A binder for this site on the Holliday junction resolvase from Lactobacillales faces a mixed surface of strands, helices and loops, where greasy side chains need cover and neighbouring charges need partners or water. The starting design is a 76-residue helical minibinder. All structures and binding outcomes here are computed, not measured.

Target sequence: MKITLDIKPKPQSRPRFTRQGRAYEETDMTKWKEYVAYLLRSERLEKIESGPVYIGISFFIWPPLAISKLKTKNPVPNEILETYYVDKRPDLDNYVKAIQDACNEILFKDDGQIAASSSEKLYSLNPRIEIELYKLPKFKQKQAKLSN

Starting binder sequence: NASVEDLSPDTRALLAEFDRLARKVGAGEATTGEVVRFAQVRFRLMRELRREQQKPFEREVERLFDAVMALVDARQ

Backbone model:
């Protein structure tokens, strides 16, 4: 399945702590994940309840002005800009963590089902997240004979 | 309409690997690792086809990938 989320990508924030040392999540991070959940539920997608999954995720990030000017004397079309990889913070793994957490109980029961993945962060004048999700073959006693 | 000669050499190599894996996965002869590689090759190939503005190839790659992965799901 393929999904486009019209939301600005957000990296997983570090946990915050109470005076008693209990960890909790920052409110802006929680609200972002709730909005992702709202967008996903509006797509009427089938949840993958069990078994290994493959996930592909593309993060589209608003560019610095200097990036578009370094490539040409003229501004590049957004379709071409979207082929350029981001080489700056925030780190890709923090973006992945936030979105996979937000997908729990909606796209899959638990992100522990993610057995393989691809991810990238790219520039765009249209910030968004694109997700692709596919079931992988389960282990079966005769799996080698099935060549899945 | 679309021609392989319009693709860069690296994109042609990705397309050839995609086609090879599509045949193996579609025939039910792929290991799980080869199904994963099929998905990862497709993920990168779609980016390169978009970069080269090759919409006919994008549509065909998407169509074939979805059809083959539906076979993988049906074999479960």
């Amino acid at each position: 399945m393929k999904i486009t989320l019209d939301i600005k990508p957000k990296p997983q924030s570090r946990p915050r702590f109470t005076r008693q040392g209990r960890a909790y999540e920052e409110t802006d991070m929680t609200k972002w994940k709730e909005y992702v959940a709202y967008l996903l539920r509006s797509e009427r997608l089938e949840k993958i309840e069990s078994g290994p999954v493959y996930i592909g995720i593309s993060f589209f990030i608003w560019p610095p002005l200097a990036i578009s000017k370094l490539k040409t004397k003229n501004p590049v079309p957004n379709e071409i800009l979207e082929t350029y990889y981001v080489d700056k913070r925030p780190d890709l793994d923090n973006y992945v963590k936030a979105i996979q957490d937000a997908c729990n109980e909606i796209l899959f029961k638990d992100d522990g089902q993610i057995a393989a993945s691809s991810s990238e962060k790219l520039y765009s004048l249209n910030p968004r997240i694109e997700i692709e999700l596919y079931k992988l073959p389960k282990f079966k006693q005769k799996q080698a004979k099935l060549s899945n | 309409n679309a021609s392989v000669e319009d693709l860069s050499p690296d994109t042609r190599a990705l397309l050839a690997e995609f086609d090879r894996l599509a045949r193996k996965v579609g025939a039910g002869e792929a290991t799980t690792g080869e199904v994963v590689r099929f998905a990862q090759v497709r993920f990168r190939l779609m980016r390169e086809l978009r970069r080269e503005q090759q919409k006919p190839f994008e549509r065909e790659v998407e169509r074939l990938f979805d059809a083959v992965m539906a076979l993988v799901d049906a074999r479960q």

Each round mutates the parent sequence, the best binder so far, and is compared with it.

## Round 1

Problem: What does Q53R do in a binder loop?

Solution: Predicted affinity is essentially unchanged. Arginine rests against target Ile80 just as glutamine does, and its charge finds no partner. The parent sequence stays.

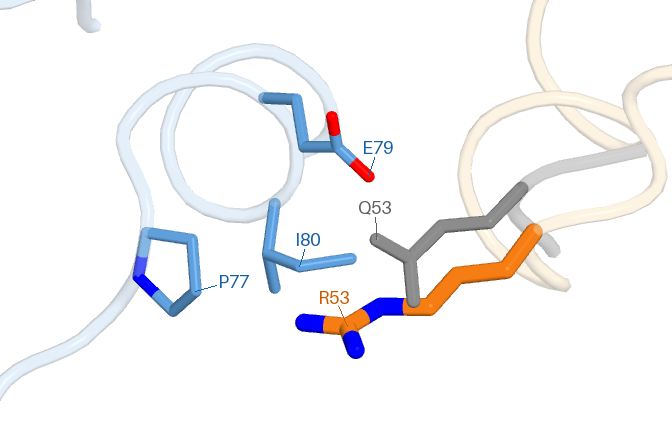
Q53R near target Pro77, Glu79 and Ile80, with the old side chain gray, the new one orange and target residues blue. The close-ups each come from a single predicted structure, whose polar contacts are dashed; the text goes by what most predictions agree on, which may be fewer bonds.

## Round 2

Problem: How do E29Q and Q40W affect binding?

Solution: Predicted binding is weaker, so both are dropped. Loop position 29 has no steady target contact either way. In helix 2, Trp40 keeps glutamine's contact with target Tyr54 and adds a hydrogen bond to the target's Ser117 backbone. These contacts do not explain the loss.

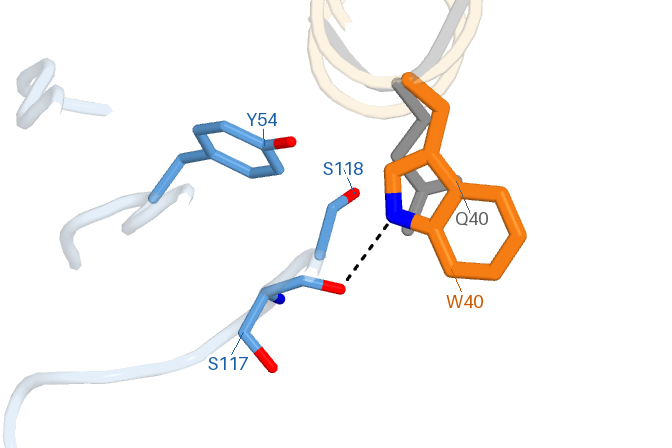
Q40W beside target Tyr54, Ser117 and Ser118.

## Round 3

Problem: What follows from T31Q with F65I?

Solution: Predicted affinity decreases, and neither is kept. Loop position 31 makes no lasting contact. In helix 3, Phe65 lies against target Tyr134, which the shorter isoleucine only grazes. Lost aromatic packing is a plausible cause, though binder Phe43 also leaves target Ser119, and binder Glu58 approaches the like-charged target Glu79.

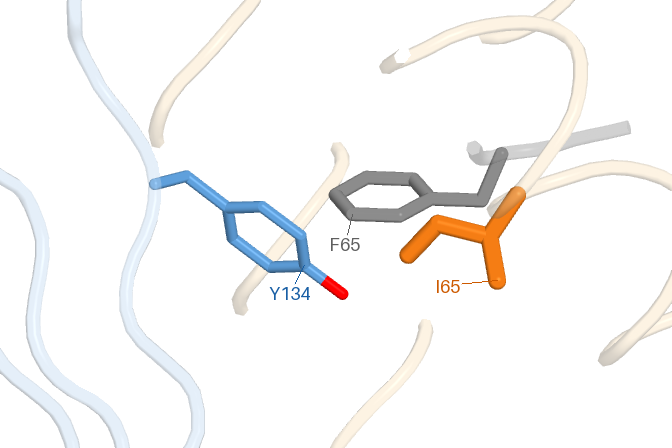
F65I beside target Tyr134.

## Round 4

Problem: What happens when R47E reverses a charge in helix 2?

Solution: The predicted effect is negative. Arg47 forms a salt bridge with target Glu120, hydrogen-bonds to Ser58 and packs against Thr83 and Leu122. Glutamate touches target Tyr85 and Leu122 but loses both polar links and puts negative charge near Glu120. Attraction probably becomes repulsion, and arginine stays.

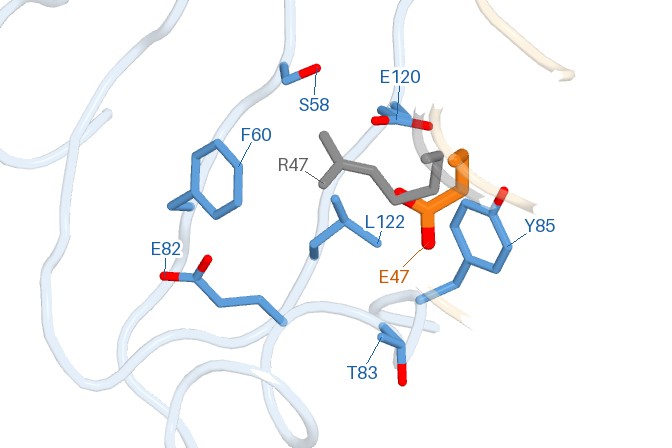
R47E among target Ser58, Thr83, Tyr85, Glu120 and Leu122.

## Round 5

Problem: How does the binder fare with G28S, A30Q and R51Y?

Solution: The set is expected to reduce affinity and is discarded. In the loop, Ser28 finds no partner and Gln30 merely brushes target Pro137. Tyr51 in helix 2 still touches target Thr83 but lacks arginine's hydrogen bond to its backbone. Binder Asp66, Arg75 and Gln76 also lose hydrogen bonds, so the cause may be distributed.

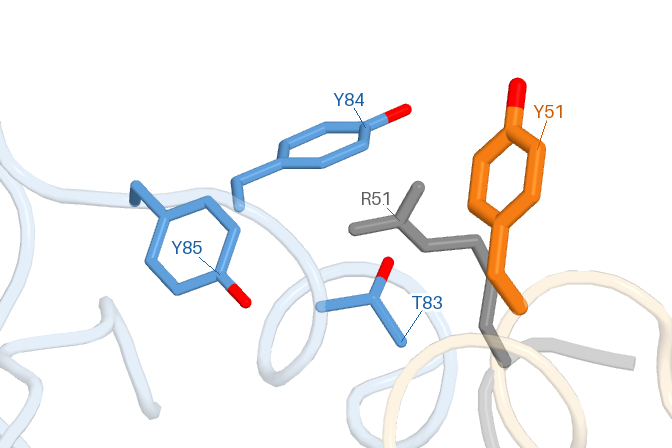
R51Y near target Thr83, Tyr84 and Tyr85.

## Round 6

Problem: What is the effect of D73Q in helix 3?

Solution: Predicted affinity increases, and D73Q enters the parent sequence. A salt bridge with target Lys135 gives way to a hydrogen bond with that residue's backbone, and the pose shifts.

Binder Thr32 now bonds to the target's Pro137 backbone. Binder Gln76 trades its bond to the target's Lys138 backbone for one to the Lys135 backbone, also packing against that lysine. Binder Asp66 and Arg75 lose hydrogen bonds to target Tyr134 and Lys140, respectively. The longer, neutral amide may allow a better overall fit than the exposed ion pair does.

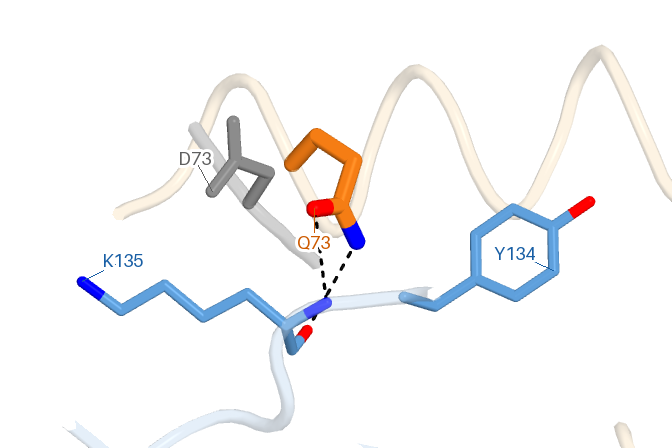
D73Q beside target Tyr134 and Lys135.

## Round 7

Problem: What do K24R and D66Q do together?

Solution: They give a predicted loss and are set aside. Position 24 in helix 1 makes no steady contact. In helix 3, Gln66 exchanges aspartate's salt bridge with target Lys2 for a hydrogen bond to target Tyr134, while binder Gln76 loses hold of target Lys135. Negative charge may therefore be useful near Lys2.

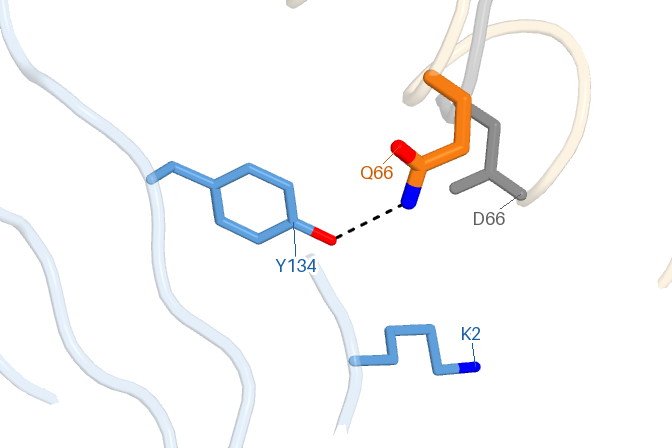
D66Q near target Lys2 and Tyr134.

## Round 8

Problem: How does binding respond to F43Y, K55L and V72I?

Solution: Predicted binding is much weaker, and the parent sequence stands. Phe43 in helix 2 spans target Gly56, Ile57 and Ser118 through Glu120. Tyrosine touches target Tyr54 and bonds to the Gly56 backbone but leaves Ile57, Ser119 and Glu120, so its hydroxyl may unseat the ring.

In helix 3, Leu55 loses lysine's salt bridge with target Glu79, and Ile72 only skims target Pro137, where valine packs. No single mutation can be blamed.

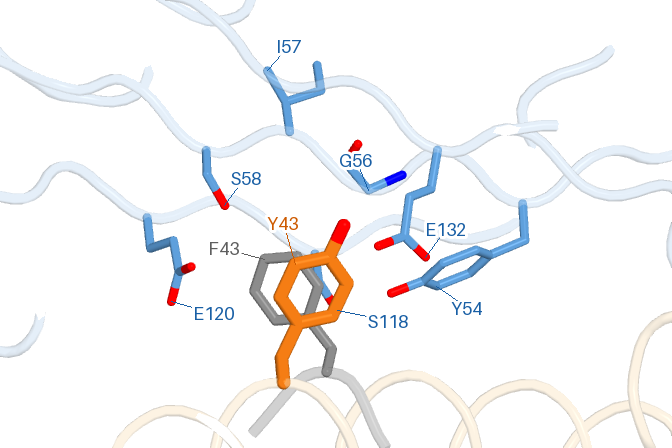
F43Y near target Tyr54, Gly56, Ile57, Ser118 and Glu120.

## Round 9

Problem: What comes of A27P with Q76L?

Solution: The pair is expected to enhance affinity, and both are carried forward. Loop position 27 has no steady contact. At the binder's end, Leu76 gives up glutamine's backbone hydrogen bond but packs along target Lys135, Leu136 and Pro137. Binder Gln73 also settles against target Tyr134 and Lys135. Nonpolar burial is a likely benefit, although proline could contribute by stiffening its loop.

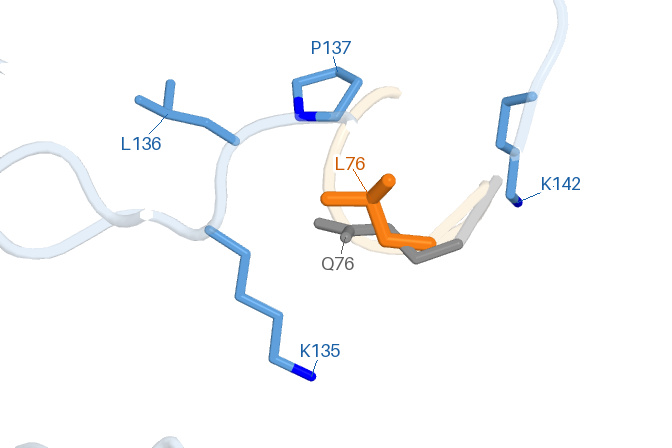
Q76L beside target Lys135, Leu136 and Pro137.

## Round 10

Problem: What does A39M change in helix 2?

Solution: Predicted affinity holds about level, so alanine remains. Methionine keeps the contact with target Tyr54 and reaches Tyr134. However, binder Thr32 loses its bond to the target's Pro137 backbone and binder Gln40 leaves Tyr54, perhaps cancelling any benefit.

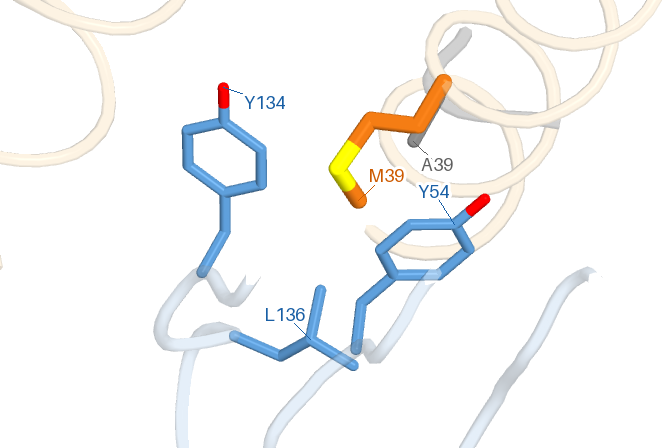
A39M near target Tyr54, Tyr134 and Leu136.

## Round 11

Problem: How does K55S affect binding?

Solution: The predicted effect is neutral, and lysine is retained. Serine loses the salt bridge with target Glu79 and gains nothing. This ion pair apparently adds little, perhaps because water competes for both charges. Its loss alone is thus unlikely to explain round 8.

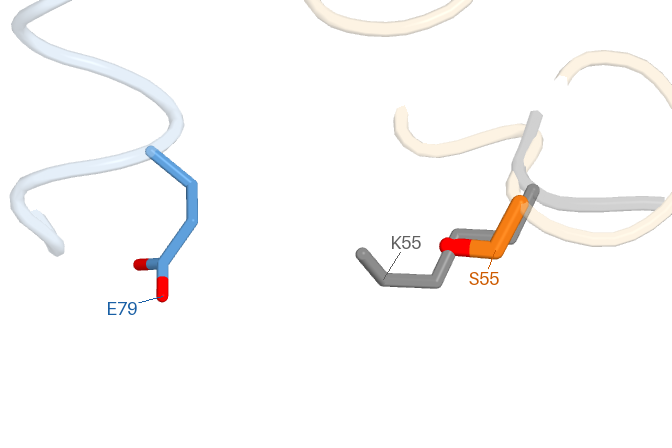
K55S near target Glu79.

## Round 12

Problem: What is the result of Q40M?

Solution: Predicted affinity decreases, so glutamine stays. In the current parent sequence, Gln40 touches target Tyr54 and hydrogen-bonds to the Ser117 backbone. Methionine preserves only the packing. Since tryptophan makes that bond in round 2 without a predicted gain, the position may need both hydrogen bonding and modest size.

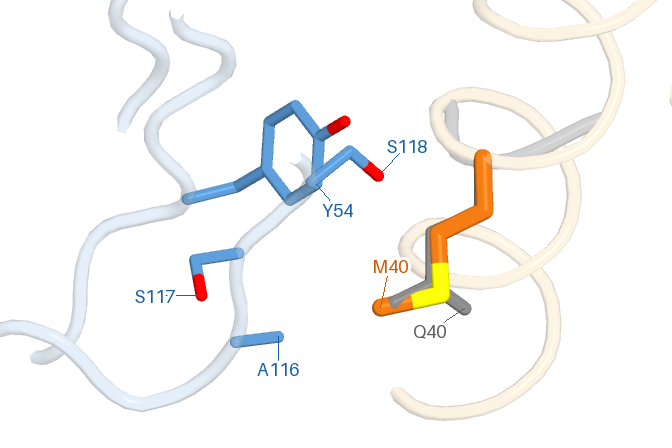
Q40M near target Tyr54, Ala116, Ser117 and Ser118.

## Round 13

Problem: What happens when A39M is combined with D10A and R44K?

Solution: Predicted binding barely changes, and none is adopted. Positions 10 in helix 1 and 44 in helix 2 lack steady target contacts. Met39 again reaches target Tyr134 while binder Thr32 loses its hold on target Pro137, suggesting the same trade as in round 10.

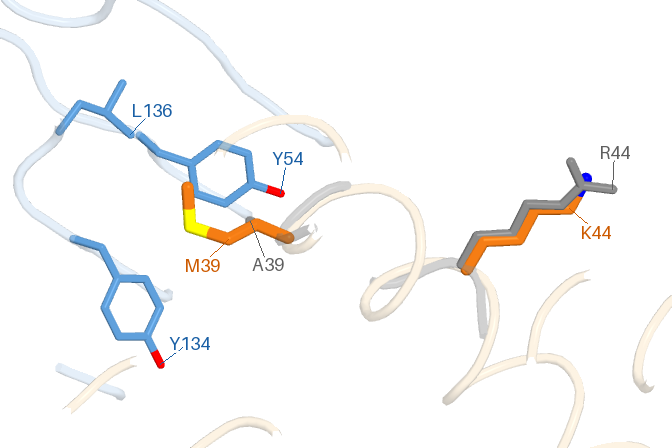
A39M and R44K, with target Tyr54, Tyr134 and Leu136.

## Round 14

Problem: How do A39Q, Q53A and A74G play out?

Solution: The predicted loss is large, and all are dropped. Gln39 still touches target Tyr54, Ala53 no longer reaches target Ile80, and position 74 has no steady contact either way. A polar amide may suit position 39 poorly, and glycine may loosen helix 3, but these effects cannot be separated from the lost packing.

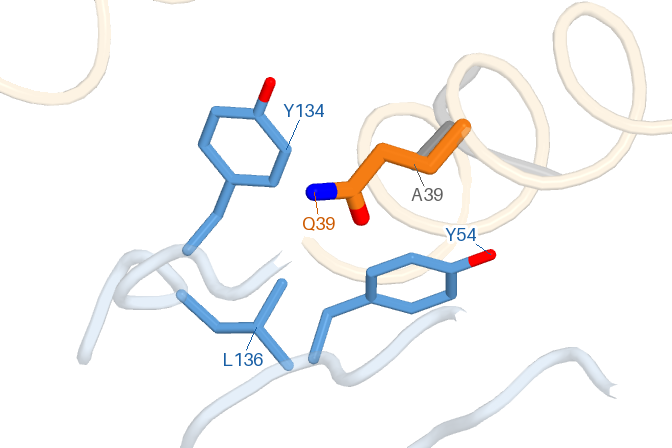
A39Q near target Tyr54, Tyr134 and Leu136.

## Round 15

Problem: What do A13G, V36A and E48D do?

Solution: Predicted binding is stronger, and all join the parent sequence. Position 13 in helix 1 makes no steady contact. In helix 2, Asp48 loses glutamate's faint touch on target Tyr85, and Ala36 keeps target Leu136 but releases Ala116. Binder Val35 gains packing against target Leu136 and Pro137. A smaller residue at 36 may let the helix settle closer, though no variant tests it alone.

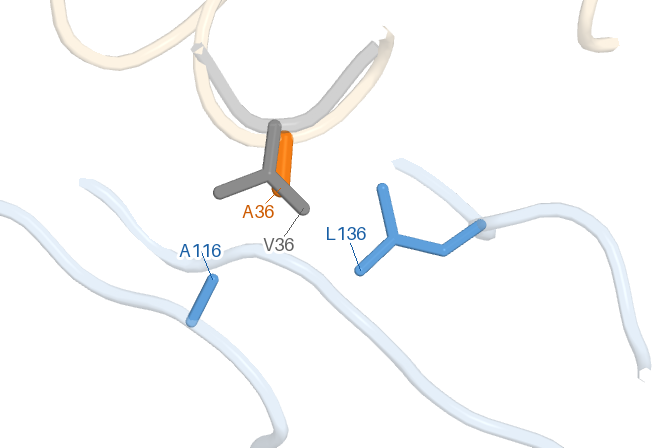
V36A beside target Ala116 and Leu136.

## Round 16

Problem: What is the outcome of A39T, F43W and D66E?

Solution: Predicted affinity decreases sharply, so none is kept. Thr39 still touches target Tyr54, and Glu66 preserves the salt bridge with target Lys2. Trp43 leaves target Ser119 but reaches Ser58 and Glu132 and hydrogen-bonds to Glu120. Binder Thr32 also bonds to the target's Lys138 backbone. The contacts offer no clear explanation, although the larger ring or branched threonine may fit poorly.

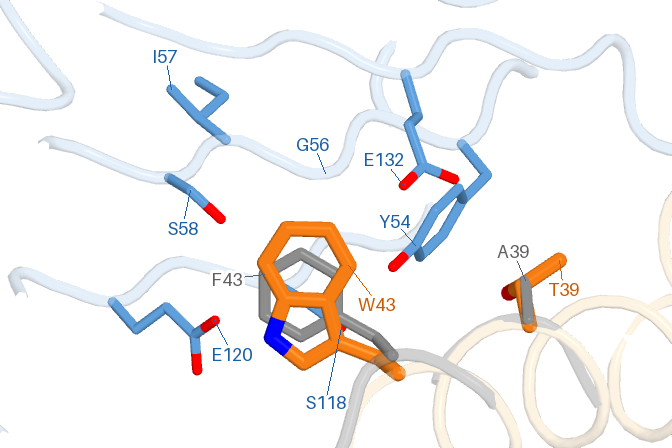
F43W and A39T near target Tyr54, Gly56, Ser58, Glu120 and Glu132.

## What the target wants

The best design comes from round 15 and carries A13G, A27P, V36A, E48D, D73Q and Q76L. Its predicted binding is much stronger than the starting design's, and its interface is modelled with confidence.

Final binder sequence: NASVEDLSPDTRGLLAEFDRLARKVGPGEATTGEVARFAQVRFRLMRDLRREQQKPFEREVERLFDAVMALVQARL

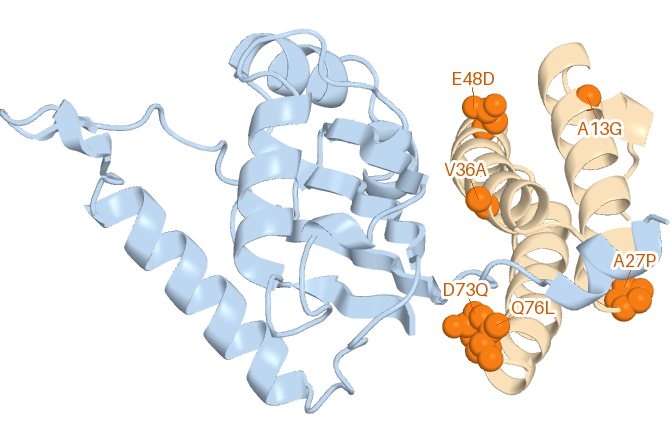
The final complex, with the target pale blue, the binder pale orange and side chains that differ from the start as orange spheres.

The predictions favor nonpolar cover for the target's aromatic and strand surfaces: binder Phe43 over Gly56 and Ser118, Phe65 and Met69 against Tyr134, and alanine or methionine at 39 against Tyr54. Around target Leu136 and Pro137, they favor binder Thr32, Val35, a small residue at 36 and leucine at 76.

The favored polar anchors are binder Gln40 and Gln73, bonded to the target's Ser117 and Lys135 backbones, and Arg51, bonded to the Thr83 backbone. Binder Arg47 and Arg42 pair with target Glu120 and Glu132, while binder Glu62 and Asp66 meet target Lys2. The charge at binder position 55 appears dispensable.

The predictions argue against an acid at binder position 47 and methionine at 40. Less certainly, because they appear only in combinations, they disfavor larger rings at 43, polar residues at 39, tryptophan at 40, isoleucine at 65 and a neutral residue at 66.